# Designing a minibinder for a Chitinophagaceae alpha/beta hydrolase fold protein

Target sequence: MKHITLLLAGWLFVAAACTKSETPAPPATQEAKMLDISYGADTRNKMDVYLPKDRTTATPFVILIHGGAWIGGNKEDMRGFQDLLLARGFASVSMSYRYVNATIHYEQLMEDVNKAVTYCLNKSGEWNIRNTKLIIAGVSAGAHMALLYGYKYDGGGKISGIVSMCGPTDLTDPVMLNYAASIGLGPAVNALAGATYVAGQPVDAKFTAASPLKQAKNIPTLMFHGTADLTVPYSQAELLNNHLTQLNYNHKLVTITGAGHDLGINVPANLILIEGEFRNWIETYSR

Starting binder: MTKEEFRKEFAKEFREYYEKKRKEDGEKYKSFEEAQNSLDPEDLAVGVKVFNEFRAEQAKKRKK

The site combines target helix residues, including Ile183, Leu185 and Pro187, with loops bearing Ile71, Leu230 and Thr231. The 64-residue binder meets it with three helices and a loop. Every structure and effect described here is computed, not measured.

Each trial alters the parent sequence, the best design so far, and is compared with it. Substituted residues belong to the binder, and the residues they touch belong to the target.

## Trial 1: leucine in place of Phe14, serine in place of Gln36

Problem: Phe14, in helix 1, rests on Ile183, while Gln36, in helix 2, grazes Ala181, Gly184, Pro187 and Asn190. What happens when both shrink?

Solution: The design is predicted to bind far worse. It docks differently, with Leu14 against Pro268 and Ser36 brushing Asp262, Asn266 and Val267. Lost packing on Ile183 may be responsible, but the substitutions cannot be separated.

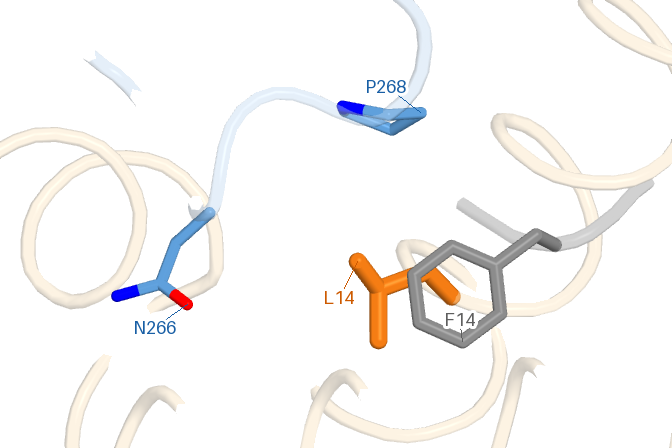
Leucine in place of Phe14 near Asn266 and Pro268, with the old binder overlaid on the new pose (old side chain gray, new orange, target blue). Here and below, any dashes link polar atoms that lie close in one sampled model; the discussion ignores those that don't recur across predictions.

## Trial 2: leucine in place of Phe51

Problem: Phe51, in helix 3, lies against Ile183, Leu185 and Thr231. How does a smaller hydrophobic residue compare?

Solution: Predicted binding is much worse. Leu51 reaches only Leu185, and binder Val48 loses target Ala69. The broad ring seems necessary to span this patch.

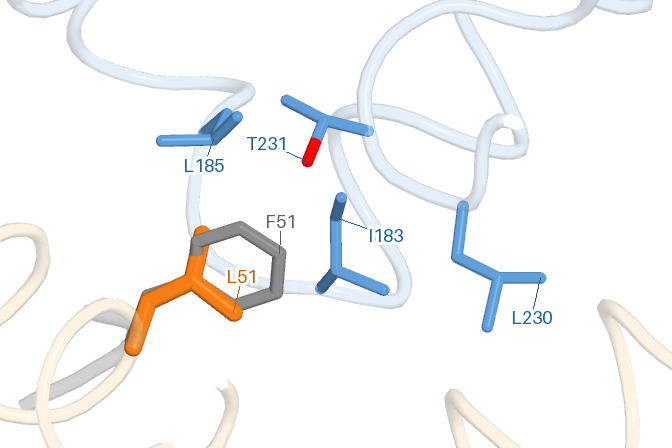
Leucine in place of Phe51, with Ile183, Leu185, Leu230 and Thr231.

## Trial 3: leucine in place of Gly47

Problem: Gly47, in helix 3, has no consistent target contact. What does adding a side chain do?

Solution: This variant is predicted to bind far worse, and no reliable pose emerges. Leucine may crowd this particular interface, but there are no contacts to confirm that.

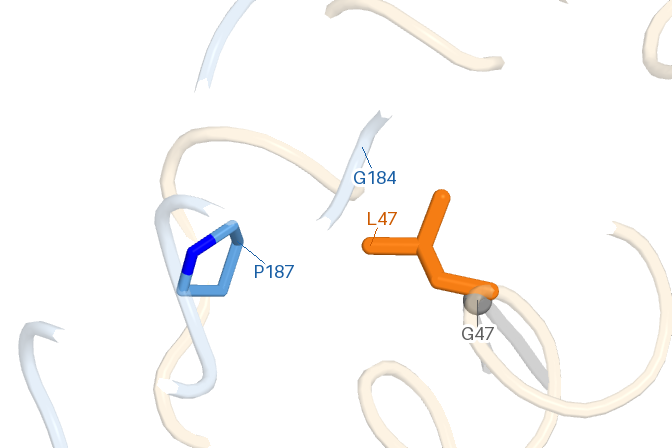
Leucine in place of Gly47, with Gly184 and Pro187.

## Trial 4: isoleucine in place of Leu44

Problem: Leu44, in helix 3, touches Ile71 and Pro187. Does moving its branch point matter?

Solution: The design is predicted to bind better and becomes the parent sequence. Ile44 keeps both contacts and adds Ala188, while binder Pro41 settles against target Asn101. Branching nearer the backbone probably fits this nonpolar surface more closely.

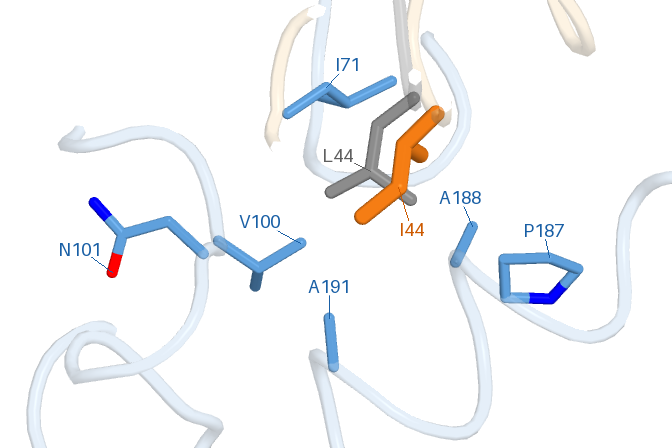
Isoleucine in place of Leu44, with Ile71, Val100, Asn101, Pro187, Ala188 and Ala191.

## Trial 5: asparagine in place of Phe51

Problem: How does a polar amide fare where the ring covers Ile183, Leu185 and Thr231?

Solution: Far worse binding is predicted. Asn51 touches Leu185 and hydrogen-bonds to the Ile183 backbone, but loses Thr231. As with leucine, the likely cost is reduced nonpolar coverage, which one hydrogen bond does not repay.

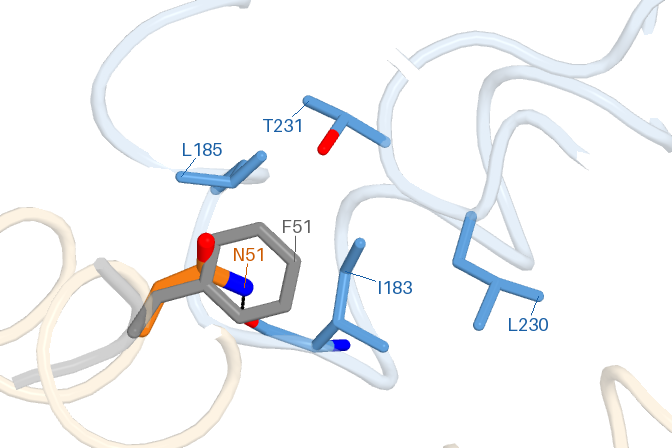
Asparagine in place of Phe51, with Ile183, Leu185, Leu230 and Thr231.

## Trial 6: isoleucine in place of Ser38, asparagine in place of Phe51

Problem: Ser38, in the binder's loop, skims Pro187. What follows if it turns hydrophobic while Phe51 gives up its three-residue patch?

Solution: The pair is predicted to bind much worse, with no dependable pose. Asn51 was already costly alone, so this says little about Ile38.

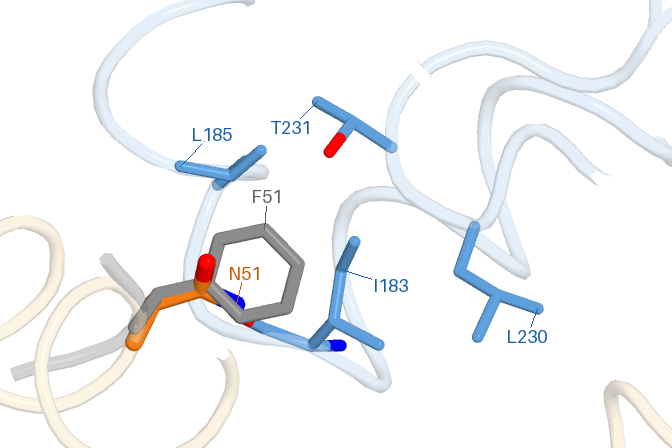
Asparagine in place of Phe51, with Ile183, Leu185, Leu230 and Thr231.

## Trial 7: leucine in place of Phe10

Problem: Phe10, in helix 1, bridges Ile183 and Leu230. What changes with leucine?

Solution: Predicted binding falls sharply. Leu10 keeps Leu230 but trades Ile183 for Tyr179. Binder Val48 gains Leu185 and Phe51 gains Leu230, yet these additions apparently cannot replace a ring on Ile183.

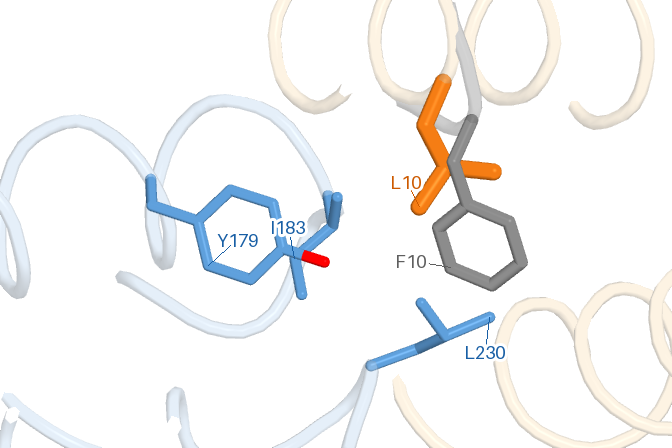
Leucine in place of Phe10, with Tyr179, Ile183 and Leu230.

## Trial 8: serine in place of Ala11

Problem: Ala11, in helix 1, sits against Ser182. What difference does a hydroxyl make?

Solution: The variant is predicted to bind worse. Ser11 still touches Ser182, so the contacts offer no explanation. An unpaired hydroxyl or serine's lower helix propensity could be the cause.

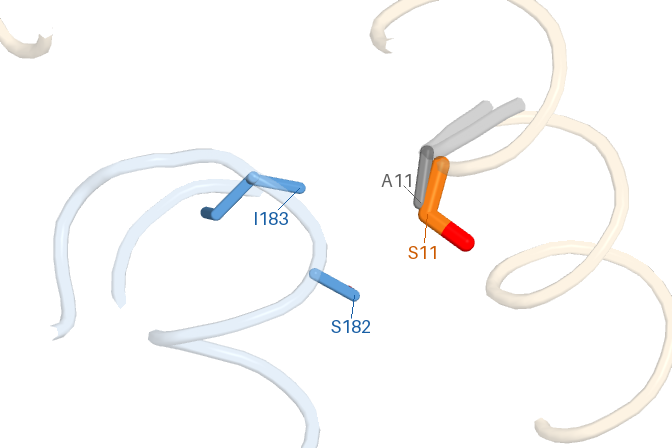
Serine in place of Ala11, with Ser182 and Ile183.

## Trial 9: phenylalanine in place of Arg55

Problem: Arg55, in helix 3, hydrogen-bonds to Thr231 and leans on His261. How does an aromatic ring do here?

Solution: Binding is predicted to be far worse, and the pose is uncertain. A rigid, nonpolar ring may suit these polar neighbours less than flexible arginine does.

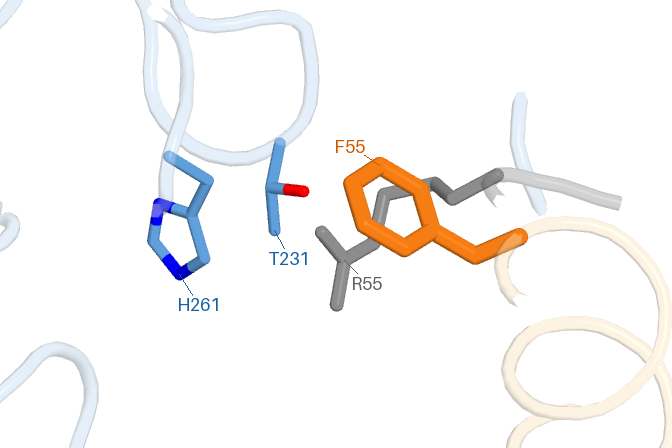
Phenylalanine in place of Arg55, with Thr231 and His261.

## Trial 10: aspartate in place of Ala35

Problem: Ala35, in helix 2, lightly touches Pro187. What does a negative charge do?

Solution: Much worse binding is predicted, although Asp35 makes the same faint contact. The contacts leave this unexplained, but aspartate may unsettle the helix or lack a partner for its charge.

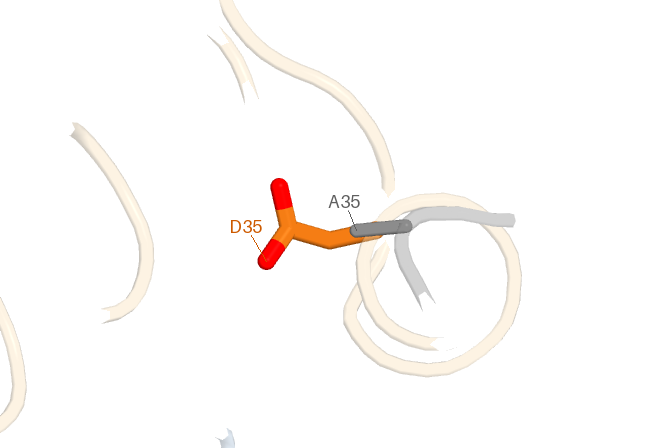
Aspartate in place of Ala35, with no target residue close enough to draw.

## Trial 11: threonine in place of Ser38, leucine in place of Val46

Problem: Ser38 skims Pro187, and Val46, in helix 3, has no lasting target contact. What if each gains a carbon?

Solution: This design is predicted to bind better and becomes the parent sequence. Thr38 packs against Pro187, while Leu46 stays clear of the target. Binder Leu39 loses Asn190 and Ala191, and Arg55 loses its hydrogen bond to Thr231, so those contacts look dispensable. Threonine's methyl may help, or leucine may steady the helix, but neither is tested alone.

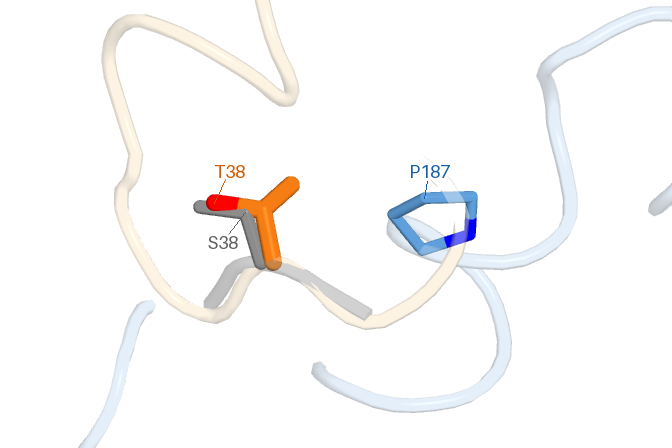
Threonine in place of Ser38, with Pro187.

## Trial 12: glutamate in place of Asp25 and of Pro41

Problem: Asp25, in helix 1, makes no regular target contact, while Pro41, early in helix 3, rests on Asn101. How do two glutamates compare?

Solution: The pair is predicted to bind far worse. Glu25 remains off the interface, and Glu41 keeps Asn101 and adds a hydrogen bond to it. Losing proline's rigidity could outweigh that bond, though Glu25 may contribute.

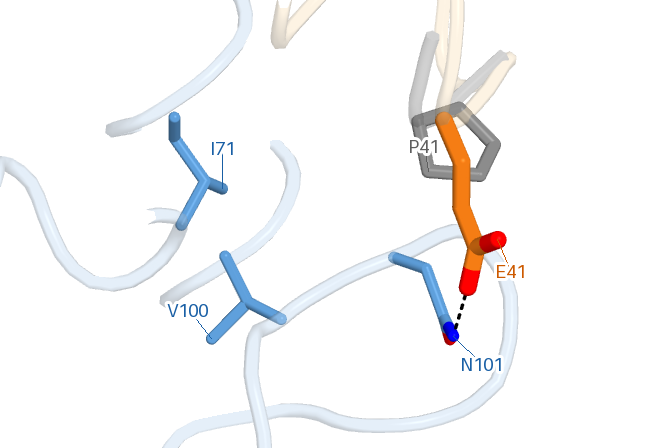
Glutamate in place of Pro41, with Ile71, Val100 and Asn101.

## Trial 13: leucine in place of Gly47

Problem: In the current parent sequence, Gly47 brushes Gly184. What does leucine do in this setting?

Solution: Predicted binding is about the same, and the parent sequence stays. Leu47 lies against Gly184 and Pro187, and binder Arg55 regains its bond to Thr231. The contrast with trial 3 suggests that the intervening substitutions make leucine tolerable.

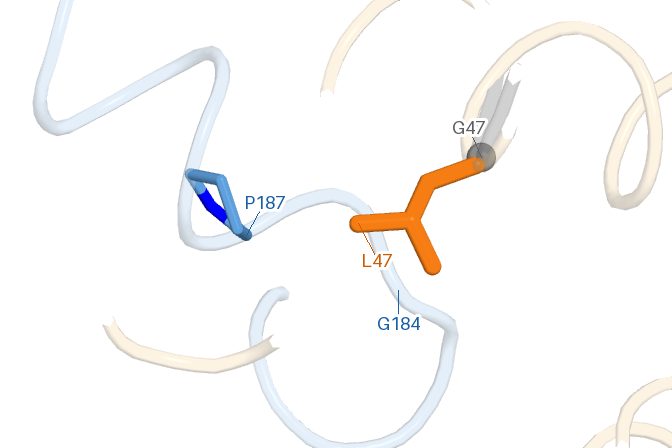
Leucine in place of Gly47, with Gly184 and Pro187.

## Trial 14: tyrosine in place of Phe32, glycine in place of Ala35

Problem: In helix 2, Phe32 covers Ser182 and Gly184, and Ala35 grazes Pro187. What comes of adding a hydroxyl and removing a methyl?

Solution: The prediction is far worse binding. Tyr32 exchanges its packing for a hydrogen bond to the Ser182 backbone, binder Gln36 bonds to the Ala181 backbone, and Gly35 still grazes Pro187. Lost packing or a helix loosened by glycine could each be responsible.

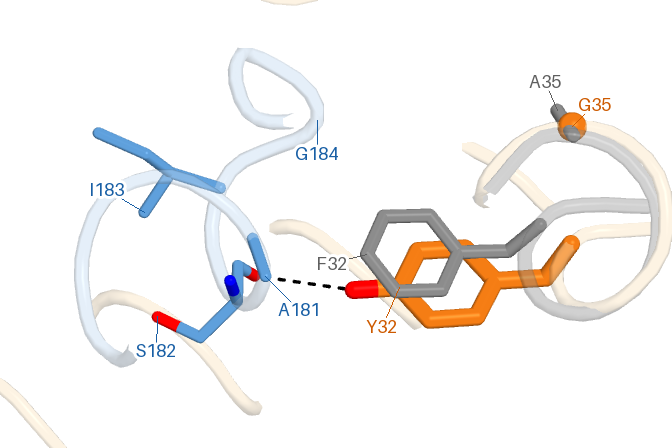
Tyrosine in place of Phe32 and glycine in place of Ala35, with Ala181, Ser182, Ile183 and Gly184.

## Trial 15: arginine in place of Lys3, alanine in place of Phe6

Problem: In helix 1, Lys3 brushes Thr227 and Phe6 rests on Leu230. What is the net effect of replacing both?

Solution: Predicted binding is essentially unchanged, so neither substitution is kept. Arg3 touches Tyr234 and forms a salt bridge with Glu238, while Ala6 only skims Leu230. A gain may offset a loss, or both may matter little.

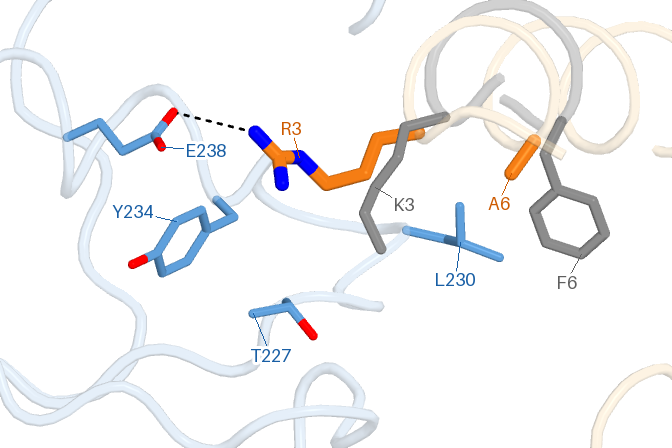
Arginine in place of Lys3 and alanine in place of Phe6, with Thr227, Leu230, Tyr234 and Glu238.

## What this target wants

The best design comes from trial 11 and carries Thr38, Ile44 and Leu46. It has a confidently modelled interface and is predicted to bind far better than the start.

Final binder: MTKEEFRKEFAKEFREYYEKKRKEDGEKYKSFEEAQNTLDPEDIALGVKVFNEFRAEQAKKRKK

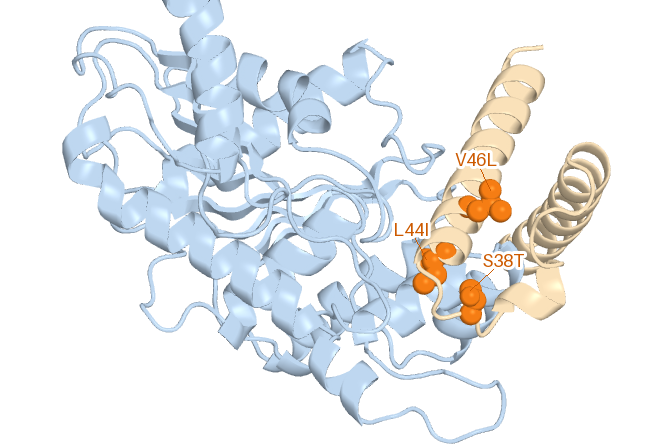
The final complex, with the target pale blue, the binder pale orange and the substituted side chains as orange spheres.

The predictions favor aromatic coverage of target Ile183 and its neighbours: binder Phe10 reaches across to Leu230, and Phe51 to Leu185 and Thr231. Phe14 on Ile183 and Phe32 on Ser182 and Gly184 also look worth keeping, though each is changed only in a pair.

Around target Ile71 and Pro187, they favor compact, branched side chains: binder Ile44 and, together with Leu46, Thr38. Val48 and Pro41 complete this face. Alanine is preferred at binder positions 11 and 35, and arginine over phenylalanine at 55.

They disfavor shrinking the central rings or trading nonpolar packing for hydrogen bonds. Bulk at binder position 47 is neutral at best, and its predicted effect depends on the surrounding sequence.